User: I have a target, a DUF3109 family protein from Flavobacteriia, and an antibody Fv to start from.
Target sequence: MLIELGDTIISSEIFTKKFVCDLNRCKGACCVLGDAGAPLTTAEAKKIQQNLAEIEPYMSEEGKMIVREKGVSYLDYENEPVTTLVNGKECAFVHFDSNQTALCAIESAYRDGKIDNLKPISCSLYPIRVRKYEQFTAVQFHEWDICSAAVECGVKCETPVYQFLKAPLIRAFGEEYFRALENIAPEIDKIK
Starting binder, HC then LC: VH: QVQLQQSGAEVKKPGESLKISCKGSGYSSNFLFFGWVRQMPGKGLEWMGIIYRGNGNTRYSPSFQGQVTISADKSISTAYMQWSSLKASDTAMYYCARLYLHSLDYPRDFGGLTITIWGQGTMVTVSS VL: DIQMTQSPSTLSASVGDRVTITCRASQSISYYLAWYQQKPGKAPKLLIYQASNLESGVPSRFSGSESGTEFTLTISSLQPDDFATYYCQQTYTSPRTFGQGTKLEIK

Predicted complex (target, then binder):
Amino acid sequence: MLIELGDTIISSEIFTKKFVCDLNRCKGACCVLGDAGAPLTTAEAKKIQQNLAEIEPYMSEEGKMIVREKGVSYLDYENEPVTTLVNGKECAFVHFDSNQTALCAIESAYRDGKIDNLKPISCSLYPIRVRKYEQFTAVQFHEWDICSAAVECGVKCETPVYQFLKAPLIRAFGEEYFRALENIAPEIDKIK
Amino acid sequence: QVQLQQSGAEVKKPGESLKISCKGSGYSSNFLFFGWVRQMPGKGLEWMGIIYRGNGNTRYSPSFQGQVTISADKSISTAYMQWSSLKASDTAMYYCARLYLHSLDYPRDFGGLTITIWGQGTMVTVSS
Amino acid sequence: DIQMTQSPSTLSASVGDRVTITCRASQSISYYLAWYQQKPGKAPKLLIYQASNLESGVPSRFSGSESGTEFTLTISSLQPDDFATYYCQQTYTSPRTFGQGTKLEIK
């Protein structure tokens, strides 16, 4: 079922699907197994470039090398900026901790107080995917088998994905938008 | 029950203007996309164009580009089609259509939408 | 523009017959094809969407299939209520072209 809210069209799955990220089980697999860079706004790409010196200590050697050579971002086939990839695979900003958990170097630098910008909003919103079309912005739930542990945890905790992702949804669309989502959620059961 | 109700039949003379309407019943979220289809007397169906109600974005079939104006009201589930100067060749049945978006991973250019509800039709007769 | 060539133009059949109507696209349209039924003096109604999916409330004697750029609407056992004109429409891209129609006449 699809719901119109402002300039977005929303899949009802963001209200009905359960999802809680569990890094101990998934090991950050979504950051490694994608086949394209993470979408960036122009402002995000600029901010990453401005803070690169503070981010670099958290990056892998391969990531540092490719970013120095190719930059922090590139334009995809639709002329949209995305993060640079290592050998066409993982994001240049992925690094691994001692438990082989994939982590974002940008987020790590932020958590340590070295920079003031968060990781890209597209990464923060996953598994909610936001796609801008000519007519509207699509907001949908991405089912990916690598995240089955997060689905299991969400079901156990009875946590809809839109609630789990409150902070990034507010960051992306504002508090009024999120309050509208909260008002829509009870109506989903009534609409069937 | 989701339905489309079109304005009544029109008898006009060449050169006159006309605006016909199409109103959807029920929740506005059921009427995201409207389309218009012409059927000339004794002929088949002709696609005219589509509009997204949310922002008024439109796409016309090339043969109708510049011939009619398709519009929609953002606050009510109503679409319109209008002529600034009717011709005798505009004599036809005009169907309003509600198009359904089956997936948010749709093809570009209004692709992947299907007409799921048809209006009853508005007969437009243009004769001197 | 994608052209939709529909055949036959007119088809005569008896109640109980199996009826097949064909629509061919001038290029690949994947599964983005719809079938509509229009009875005399009435608005069209959706039968099949995305080539093979039966719309809710449509009798199961109607089915759709595809092979390459050729799409087929089948009525397995023709009923008196099935007397109508049938149209295909490609739903892949603008303009969303219709086939010319097939008039199904009951003998």
């Amino acid at each position: 079922m699809l719901i119109e809210l402002g300039d977005t069209i929303i899949s009802s799955e963001i209200f009905t699907k359960k999802f809680v990220c569990d890094l101990n089980r998934c090991k950050g697999a979504c950051c490694v197994l994608g086949d394209a860079g993470a979408p960036l706004t122009t402002a995000e790409a600029k901010k990453i470039q401005q803070n690169l010196a503070e981010i670099e200590p958290y990056m892998s050697e391969e990531g540092k090398m490719i970013v120095r050579e190719k930059g922090v971002s590139y334009l995809d086939y639709e002329n949209e900026p995305v993060t640079t990839l290592v050998n066409g695979k993982e994001c240049a900003f992925v690094h691994f901790d001692s438990n082989q958990t994939a982590l974002c170097a940008i987020e790590s630098a932020y958590r340590d107080g070295k920079i003031d910008n968060l990781k890209p909003i597209s990464c923060s919103l996953y598994p909610i995917r936001v796609r801008k079309y000519e007519q509207f912005t699509a907001v949908q739930f991405h089912e990916w088998d690598i995240c089955s542990a997060a689905v299991e945890c969400g079901v156990k905790c009875e946590t809809p994905v839109y609630q789990f992702l409150k902070a990034p949804l507010i960051r992306a669309f504002g508090e009024e938008y999120f309050r509208a989502l909260e008002n829509i959620a009870p109506e989903i059961d009534k609409i069937k | 029950q989701v339905q489309l109700q079109q304005s009544g039949a029109e008898v006009k003379k060449p050169g006159e203007s006309l605006k016909i309407s199409c109103k959807g019943s029920g929740y506005s979220s059921n009427f995201l996309f409207f389309g218009w289809v012409r059927q000339m007397p004794g002929k088949g169906l002709e696609w005219m164009g589509i509009i997204y109600r949310g922002n008024g974005n439109t796409r016309y079939s090339p043969s109708f580009q510049g011939q009619v104006t398709i519009s929609a009201d953002k606050s009510i589930s109503t679409a319109y089609m209008q002529w600034s100067s009717l011709k005798a060749s505009d004599t036809a049945m005009y169907y309003c259509a509600r198009l359904y978006l089956h997936s948010l991973d749709y093809p570009r250019d209004f692709g992947g939408l299907t007409i799921t509800i048809w209006g009853q039709g508005t007969m437009v007769t243009v004769s001197s | 523009d994608i052209q939709m060539t529909q055949s036959p133009s007119t088809l005569s059949a008896s109640v109980g017959d199996r009826v097949t109507i064909t629509c061919r696209a001038s290029q690949s349209i994947s599964y983005y094809l719809a079938w509509y039924q229009q009875k005399p003096g009435k608005a069209p109604k959706l039968l099949i969407y995305q080539a093979s999916n039966l719309e809710s409330g449509v009798p199961s004697r109607f089915s759709g299939s595809e092979s390459g750029t050729e799409f087929t609407l089948t009525i397995s056992s023709l009923q008196p209520d099935d007397f109508a004109t049938y149209y295909c429409q490609q739903t892949y891209t603008s303009p969303r072209t219709f086939g010319q129609g097939t008039k199904l006449e009951i003998k």
Where does the binder sit?

Model: In the model, HC makes all the main contacts. Its three CDR loops cover a patch formed by target Leu2, Glu4 and Ile9 near the start of the chain, together with Tyr133, Gln135, Phe136, Ala138 and Gln140. The patch is largely greasy, with an acidic spot at Glu4 and polar groups around Gln135. Binder residues are numbered sequentially along each chain. The structures are computed, not measured, and so is every effect on binding: each is judged from how a structure prediction model scores the interface.

User: Start with a double edit, HC Asn57Tyr in CDR-H2 plus HC Leu104Ile in CDR-H3. Is this variant a weaker or stronger partner for the target?

Model: Asn57 hydrogen-bonds to target Gln135 and rests against it. Leu104 is buried among target Leu2, Ile9, Ser11, Ala138 and Gln140, while its backbone hydrogen-bonds to Tyr133. The double variant appears weaker, with a large predicted loss, so the starting design remains the current lead. The model finds no trustworthy placement for either new side chain. Tyr57 gives up a compact amide that suits Gln135, which may hurt, but this step can't divide the blame between the two edits.

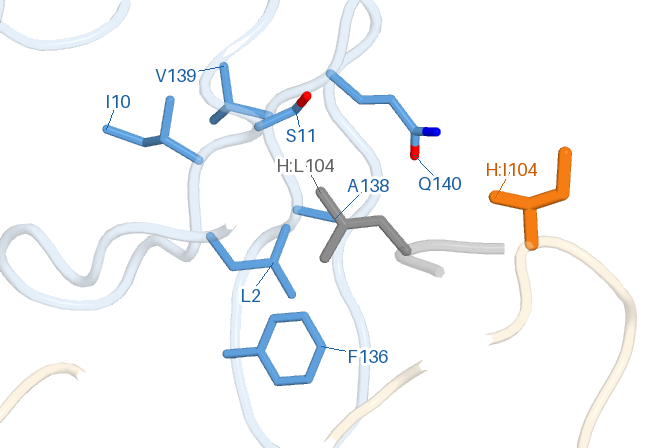
HC Leu104Ile laid onto the earlier pose, with the old side chain in gray, the new one in orange and target residues, including Leu2, Phe136, Ala138 and Gln140, in blue. Each close-up shows one of several predicted models, with close polar atoms joined by dashes; the text goes by what most predictions agree on, which may be fewer bonds.

User: Next is HC Arg108Thr, also in CDR-H3. Is it true that this edit would leave binding to the target unaffected?

Model: Arg108 forms a salt bridge with target Glu78, away from the greasy patch. Yes, predicted binding is essentially unaffected, and the edit isn't carried forward. Thr108 has no lasting contact with the target, so the salt bridge disappears at little predicted cost. Perhaps it contributes little because it lies at the margin of the interface.

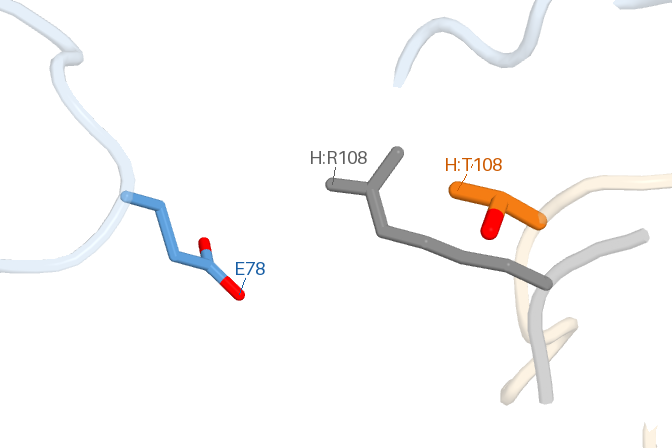
HC Arg108Thr beside target Glu78.

User: I wonder if you could help me understand the effect of pairing HC Leu101Ile with HC Leu104Ala on how well the binder recognises the target.

Model: Both are CDR-H3 leucines. Leu101 packs against target Leu2 and Phe136, and Leu104 fills the pocket described earlier. Predicted recognition suffers badly, and the current lead stays. Neither replacement gets a reliable placement. Alanine removes much of the greasy bulk at 104, a plausible cause, but Leu101Ile changes at the same time, so neither edit can be singled out.

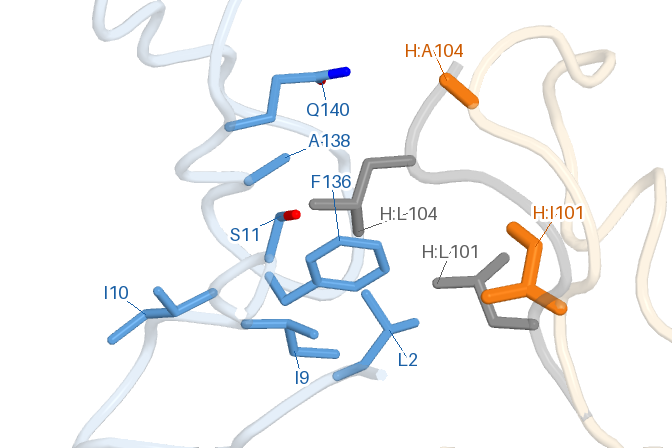
HC Leu101Ile and Leu104Ala laid onto the earlier pose, near target Leu2, Ile9, Phe136 and Ala138.

User: Classify the effect of HC Tyr52Trp together with HC Leu104His on interface affinity: enhancing, neutral or detrimental?

Model: Tyr52, in CDR-H2, hydrogen-bonds to target Glu4 and packs on Ile9, Gln135 and Phe136. Leu104 is still the buried leucine. The prediction is detrimental, by a large margin, and the pair is dropped. The model can't place either new residue with confidence. Histidine brings polarity into a mostly greasy pocket, which may contribute, though the larger Trp52 could be at fault too.

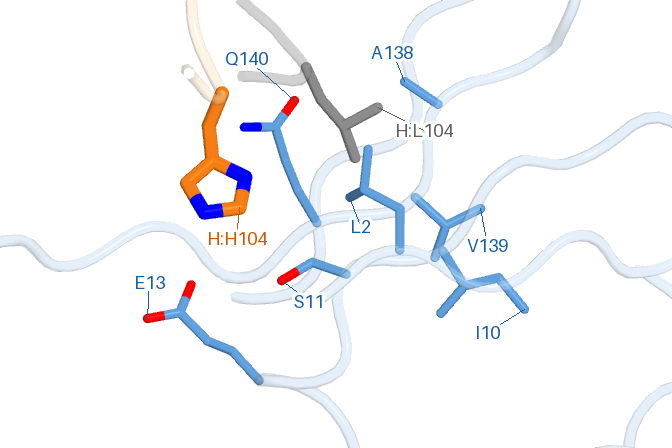
HC Leu104His laid onto the earlier pose, near target Leu2, Ser11, Ala138 and Gln140.

User: Now a single edit in CDR-H1, HC Phe33Tyr. Does this variant retain less affinity for the target than the current lead?

Model: Phe33 packs its ring on target Phe136. Yes, the variant is predicted to retain less, a plain loss, so Phe33 stays. No dependable position emerges for Tyr33. The edit keeps the aromatic ring and adds a hydroxyl, so the likely problem is a polar group in a greasy contact.

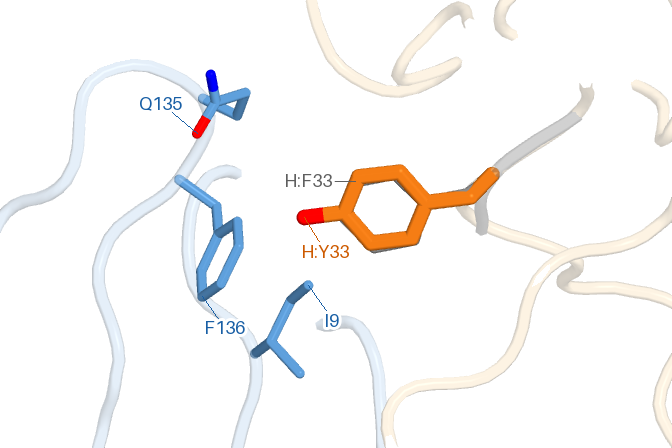
HC Phe33Tyr laid onto the earlier pose, near target Ile9, Gln135 and Phe136.

User: Same position, different side chain: HC Phe33His. Is binding better after this edit, or not?

Model: The contact at stake is again the packing on target Phe136. It isn't better; predicted binding is plainly worse, and the current lead is unchanged. His33 has no confident placement either. Histidine is smaller and more polar than phenylalanine, so this result fits the tyrosine one: position 33 seems to favor a purely greasy ring.

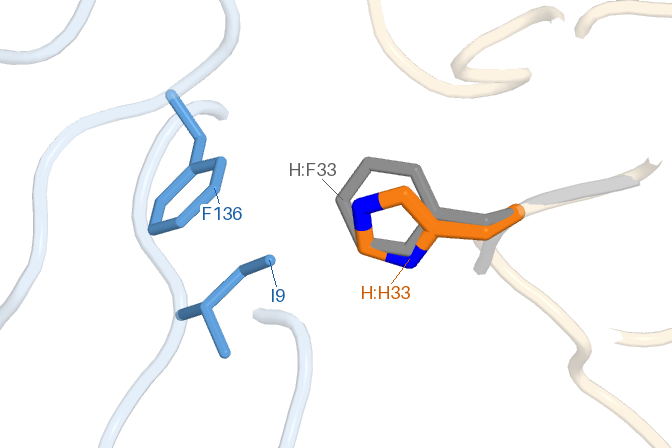
HC Phe33His laid onto the earlier pose, near target Ile9 and Phe136.

User: Back to CDR-H3 with HC Leu104Arg alone. Is it a weaker or stronger partner for the target?

Model: Leu104 packs on target Leu2, Ile9, Ser11, Ala138 and Gln140. The arginine variant appears weaker, a plain predicted loss, and it is set aside. The model offers no firm position for Arg104. With no second edit to confuse matters, the likely reason is that a long, charged side chain is poorly matched to a largely greasy pocket.

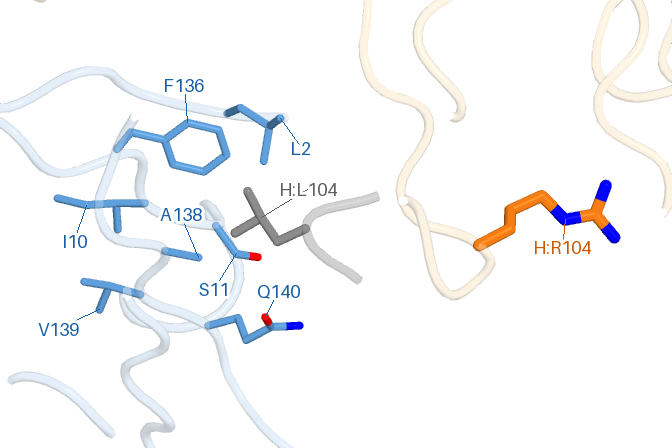
HC Leu104Arg laid onto the earlier pose, near target Leu2, Phe136, Ala138 and Gln140.

User: Two positions along is HC Tyr106Ile. Is it true that this edit would leave binding to the target unaffected?

Model: Tyr106 packs on target Tyr133 and Phe136 and hydrogen-bonds to Gln135. No, binding is predicted to rise, a plain gain, and Tyr106Ile joins the current lead. Ile106 keeps the packing on both aromatic residues but loses the hydrogen bond. Meanwhile Tyr52 now packs on Glu4 and hydrogen-bonds to the backbone of Gly6 and Thr8, though it no longer packs on Gln135. A compact greasy side chain probably suits this spot well enough to outweigh the lost polar contact.

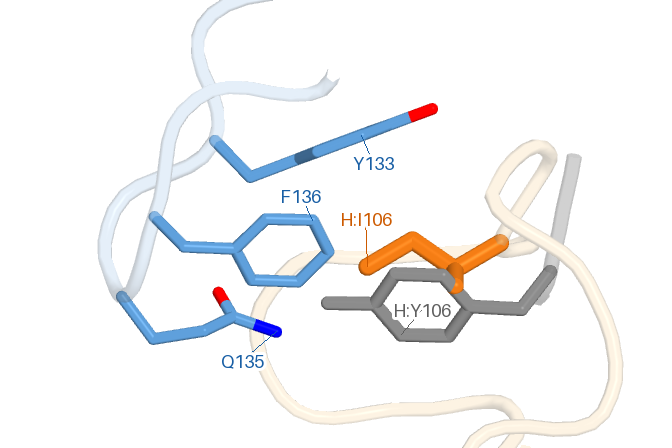
HC Tyr106Ile near target Tyr133, Gln135 and Phe136.

User: On that lead, I wonder if you could help me understand the effect of HC Leu104Phe on how well the binder recognises the target.

Model: Leu104 now packs on target Phe136 as well as on its earlier neighbors, and its backbone still hydrogen-bonds to Tyr133. Predicted recognition suffers badly, so Leu104 stays. Phe104 has no confident placement. It is as greasy as leucine, so polarity can't be the explanation; its greater size may be too much for the pocket in this particular pose.

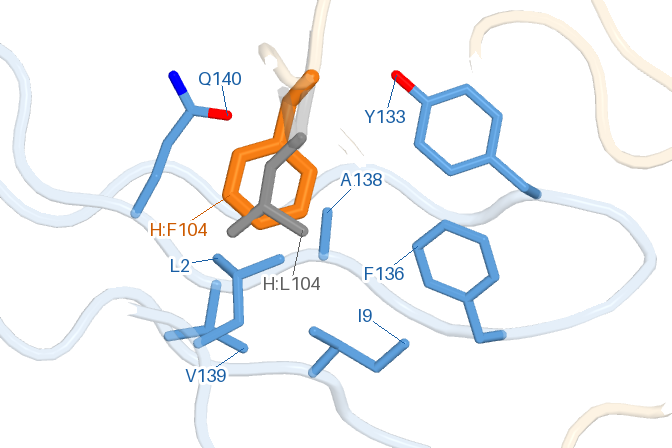
HC Leu104Phe near target Leu2, Ile9, Phe136 and Ala138.

User: Classify the effect of HC Leu101Arg on interface affinity: enhancing, neutral or detrimental?

Model: Leu101 packs on target Leu2, Ile9 and Phe136. The prediction is detrimental, with a large loss, and the current lead holds. No reliable position is found for Arg101. Exchanging a greasy side chain for a charged one among three greasy neighbors is the likely problem.

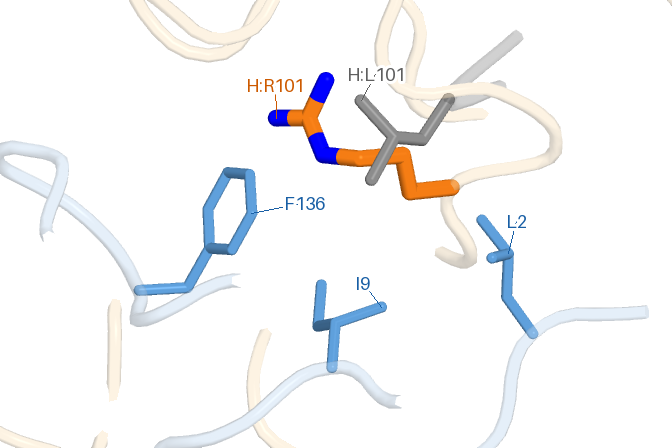
HC Leu101Arg near target Leu2, Ile9 and Phe136.

User: What about HC Tyr52Ala in CDR-H2? Does this variant retain less affinity for the target than the current lead?

Model: Tyr52 is busy here: it packs on target Glu4, Asp7, Ile9 and Phe136 and hydrogen-bonds to the backbone of Gly6 and Thr8. No, the variant is predicted to hold more, a plain gain, and Tyr52Ala is carried forward. Ala52 itself only grazes Gln135, but the whole binder shifts. Tyr27 now packs on Glu187, Asn30 hydrogen-bonds to the backbone of Glu4, and the backbone of Leu32 hydrogen-bonds to Glu4. In exchange, Arg53 loses its salt bridge with Glu4, and Phe33 loses its packing on Ile9 and Phe136. Perhaps removing the bulky ring allows this new fit.

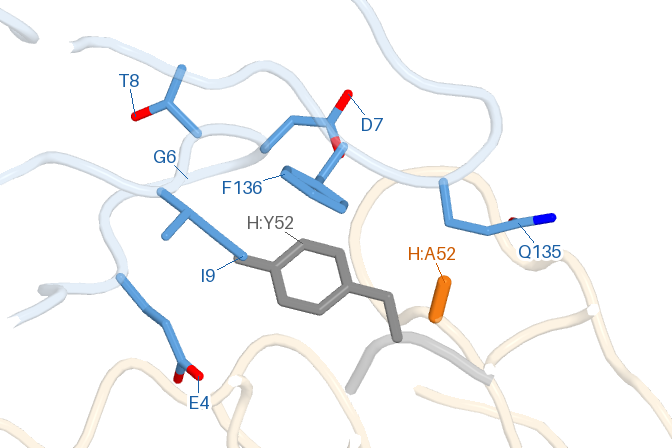
HC Tyr52Ala near target Glu4, Gly6, Thr8, Ile9 and Phe136.

User: From the shifted pose, take HC His102Phe and HC Leu104Phe together. Is binding better after these edits, or not?

Model: His102 only just reaches target Leu2, while Leu104 packs on Leu2, Phe136, Ala138 and Gln140. Better, yes: the prediction shows a plain gain, and both edits enter the current lead. Phe104 keeps those contacts and adds Ile9. Phe102 still only just reaches Leu2. Elsewhere, Phe33 packs on Phe136 again and Leu101 packs on Leu2. Phe104 fails in the earlier pose, so either the shift or Phe102 may be what makes room for it. The step doesn't show which, nor how the two edits share the gain.

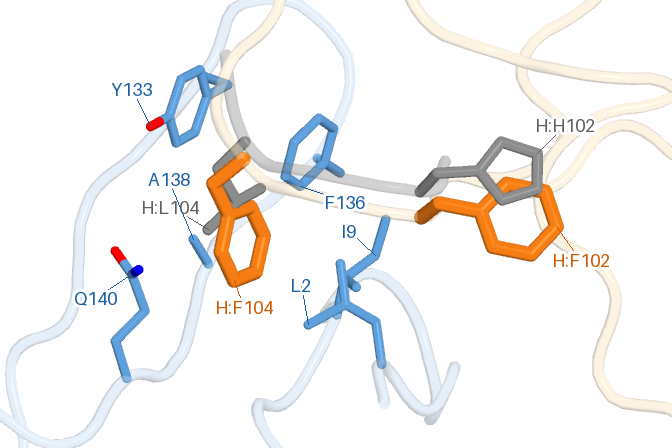
HC His102Phe and Leu104Phe near target Leu2, Ile9, Phe136 and Ala138.

User: Then try HC Phe102Leu. Is this variant a weaker or stronger partner for the target?

Model: Phe102 has only that slight contact with target Leu2. The leucine variant appears weaker, a plain predicted loss, so Phe102 stays. Leu102 touches Leu2 just as lightly, so the contacts don't explain the drop. An aromatic ring may help support the loop from within, but that is a guess.

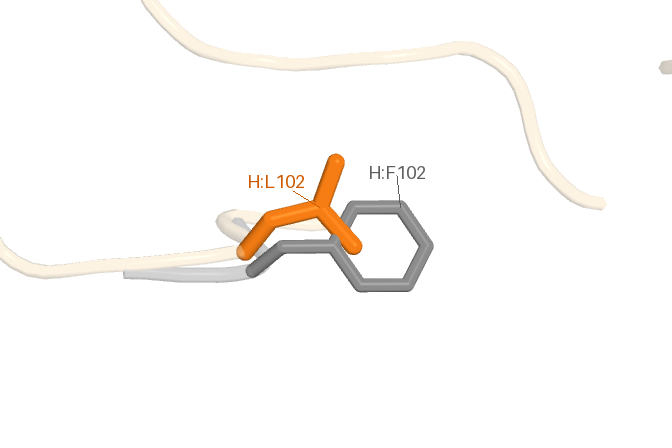
HC Phe102Leu, with no target residue close enough to be drawn.

User: And HC Ser29Phe in CDR-H1: is it true that this edit would leave binding to the target unaffected?

Model: Ser29 has no steady contact with the target. Yes, predicted binding is essentially unaffected, and the edit isn't adopted. Phe29 does pack on target Ile3 and Ile191, but Asn55 loses its hydrogen bond to the backbone of Glu134. The new greasy contact and the lost polar one may roughly cancel.

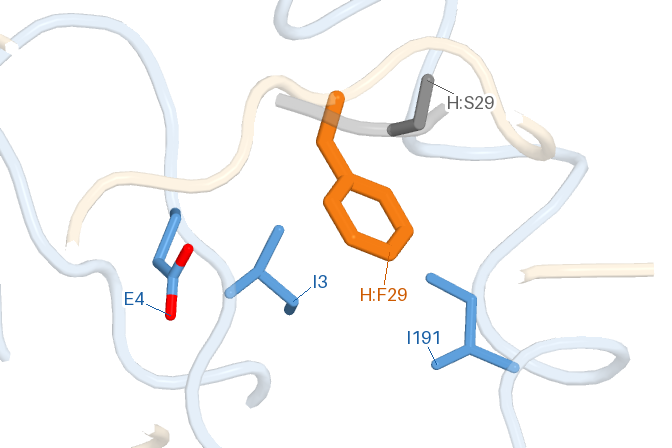
HC Ser29Phe near target Ile3, Glu4 and Ile191, with the old binder laid onto the new pose.

User: So which design is the overall best, and what does it carry?

Model: It is the lead carrying HC Tyr52Ala, His102Phe, Leu104Phe and Tyr106Ile, predicted to bind far better than the start, with moderate confidence in the modelled interface.
Final binder, HC then LC: VH: QVQLQQSGAEVKKPGESLKISCKGSGYSSNFLFFGWVRQMPGKGLEWMGIIARGNGNTRYSPSFQGQVTISADKSISTAYMQWSSLKASDTAMYYCARLYLFSFDIPRDFGGLTITIWGQGTMVTVSS VL: DIQMTQSPSTLSASVGDRVTITCRASQSISYYLAWYQQKPGKAPKLLIYQASNLESGVPSRFSGSESGTEFTLTISSLQPDDFATYYCQQTYTSPRTFGQGTKLEIK

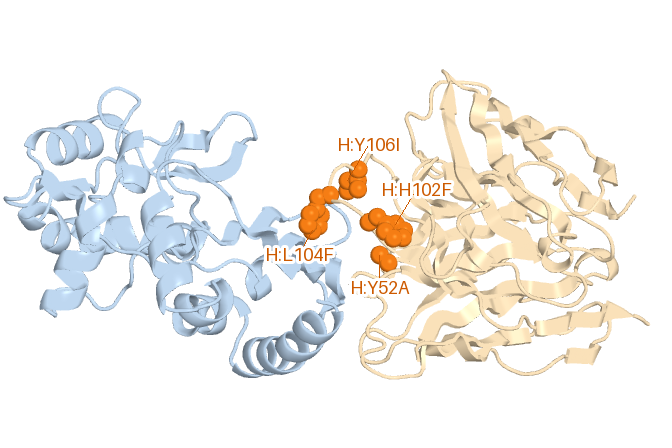
The whole final complex, with the target in pale blue, the binder in pale orange and the side chains that differ from the start as orange spheres.

User: What does this target want from a binder?

Model: The predictions favor a greasy core in HC CDR-H3. Leu101 and Phe104 cover target Leu2, Ile9 and Phe136, and Ile106 packs on Tyr133 and Phe136. Arginine is costly at 101 and at 104. Size at 104 depends on context: phenylalanine fails in one pose and appears in a winning pair in another. At 33, a plain phenylalanine is favored over tyrosine or histidine.

Around that core, polar side chains suit the rim. Asn55 and Asn57 hydrogen-bond to Gln135, Asn55 also reaches the backbone of Glu134, and Asn30 reaches the backbone of Gly6. Arg98 pairs its charge with Glu4. None of these has been tested by a single edit.

At 52, small alanine beats tyrosine once Ile106 is present, even though it touches little itself. At 102, phenylalanine is favored over leucine for reasons the contacts don't show. Positions 29 and 108 look tolerant of the one change tried at each. The main things to avoid are charge in the greasy core, added polarity at 33, and the assumption that more contacts at one residue always mean a better predicted design.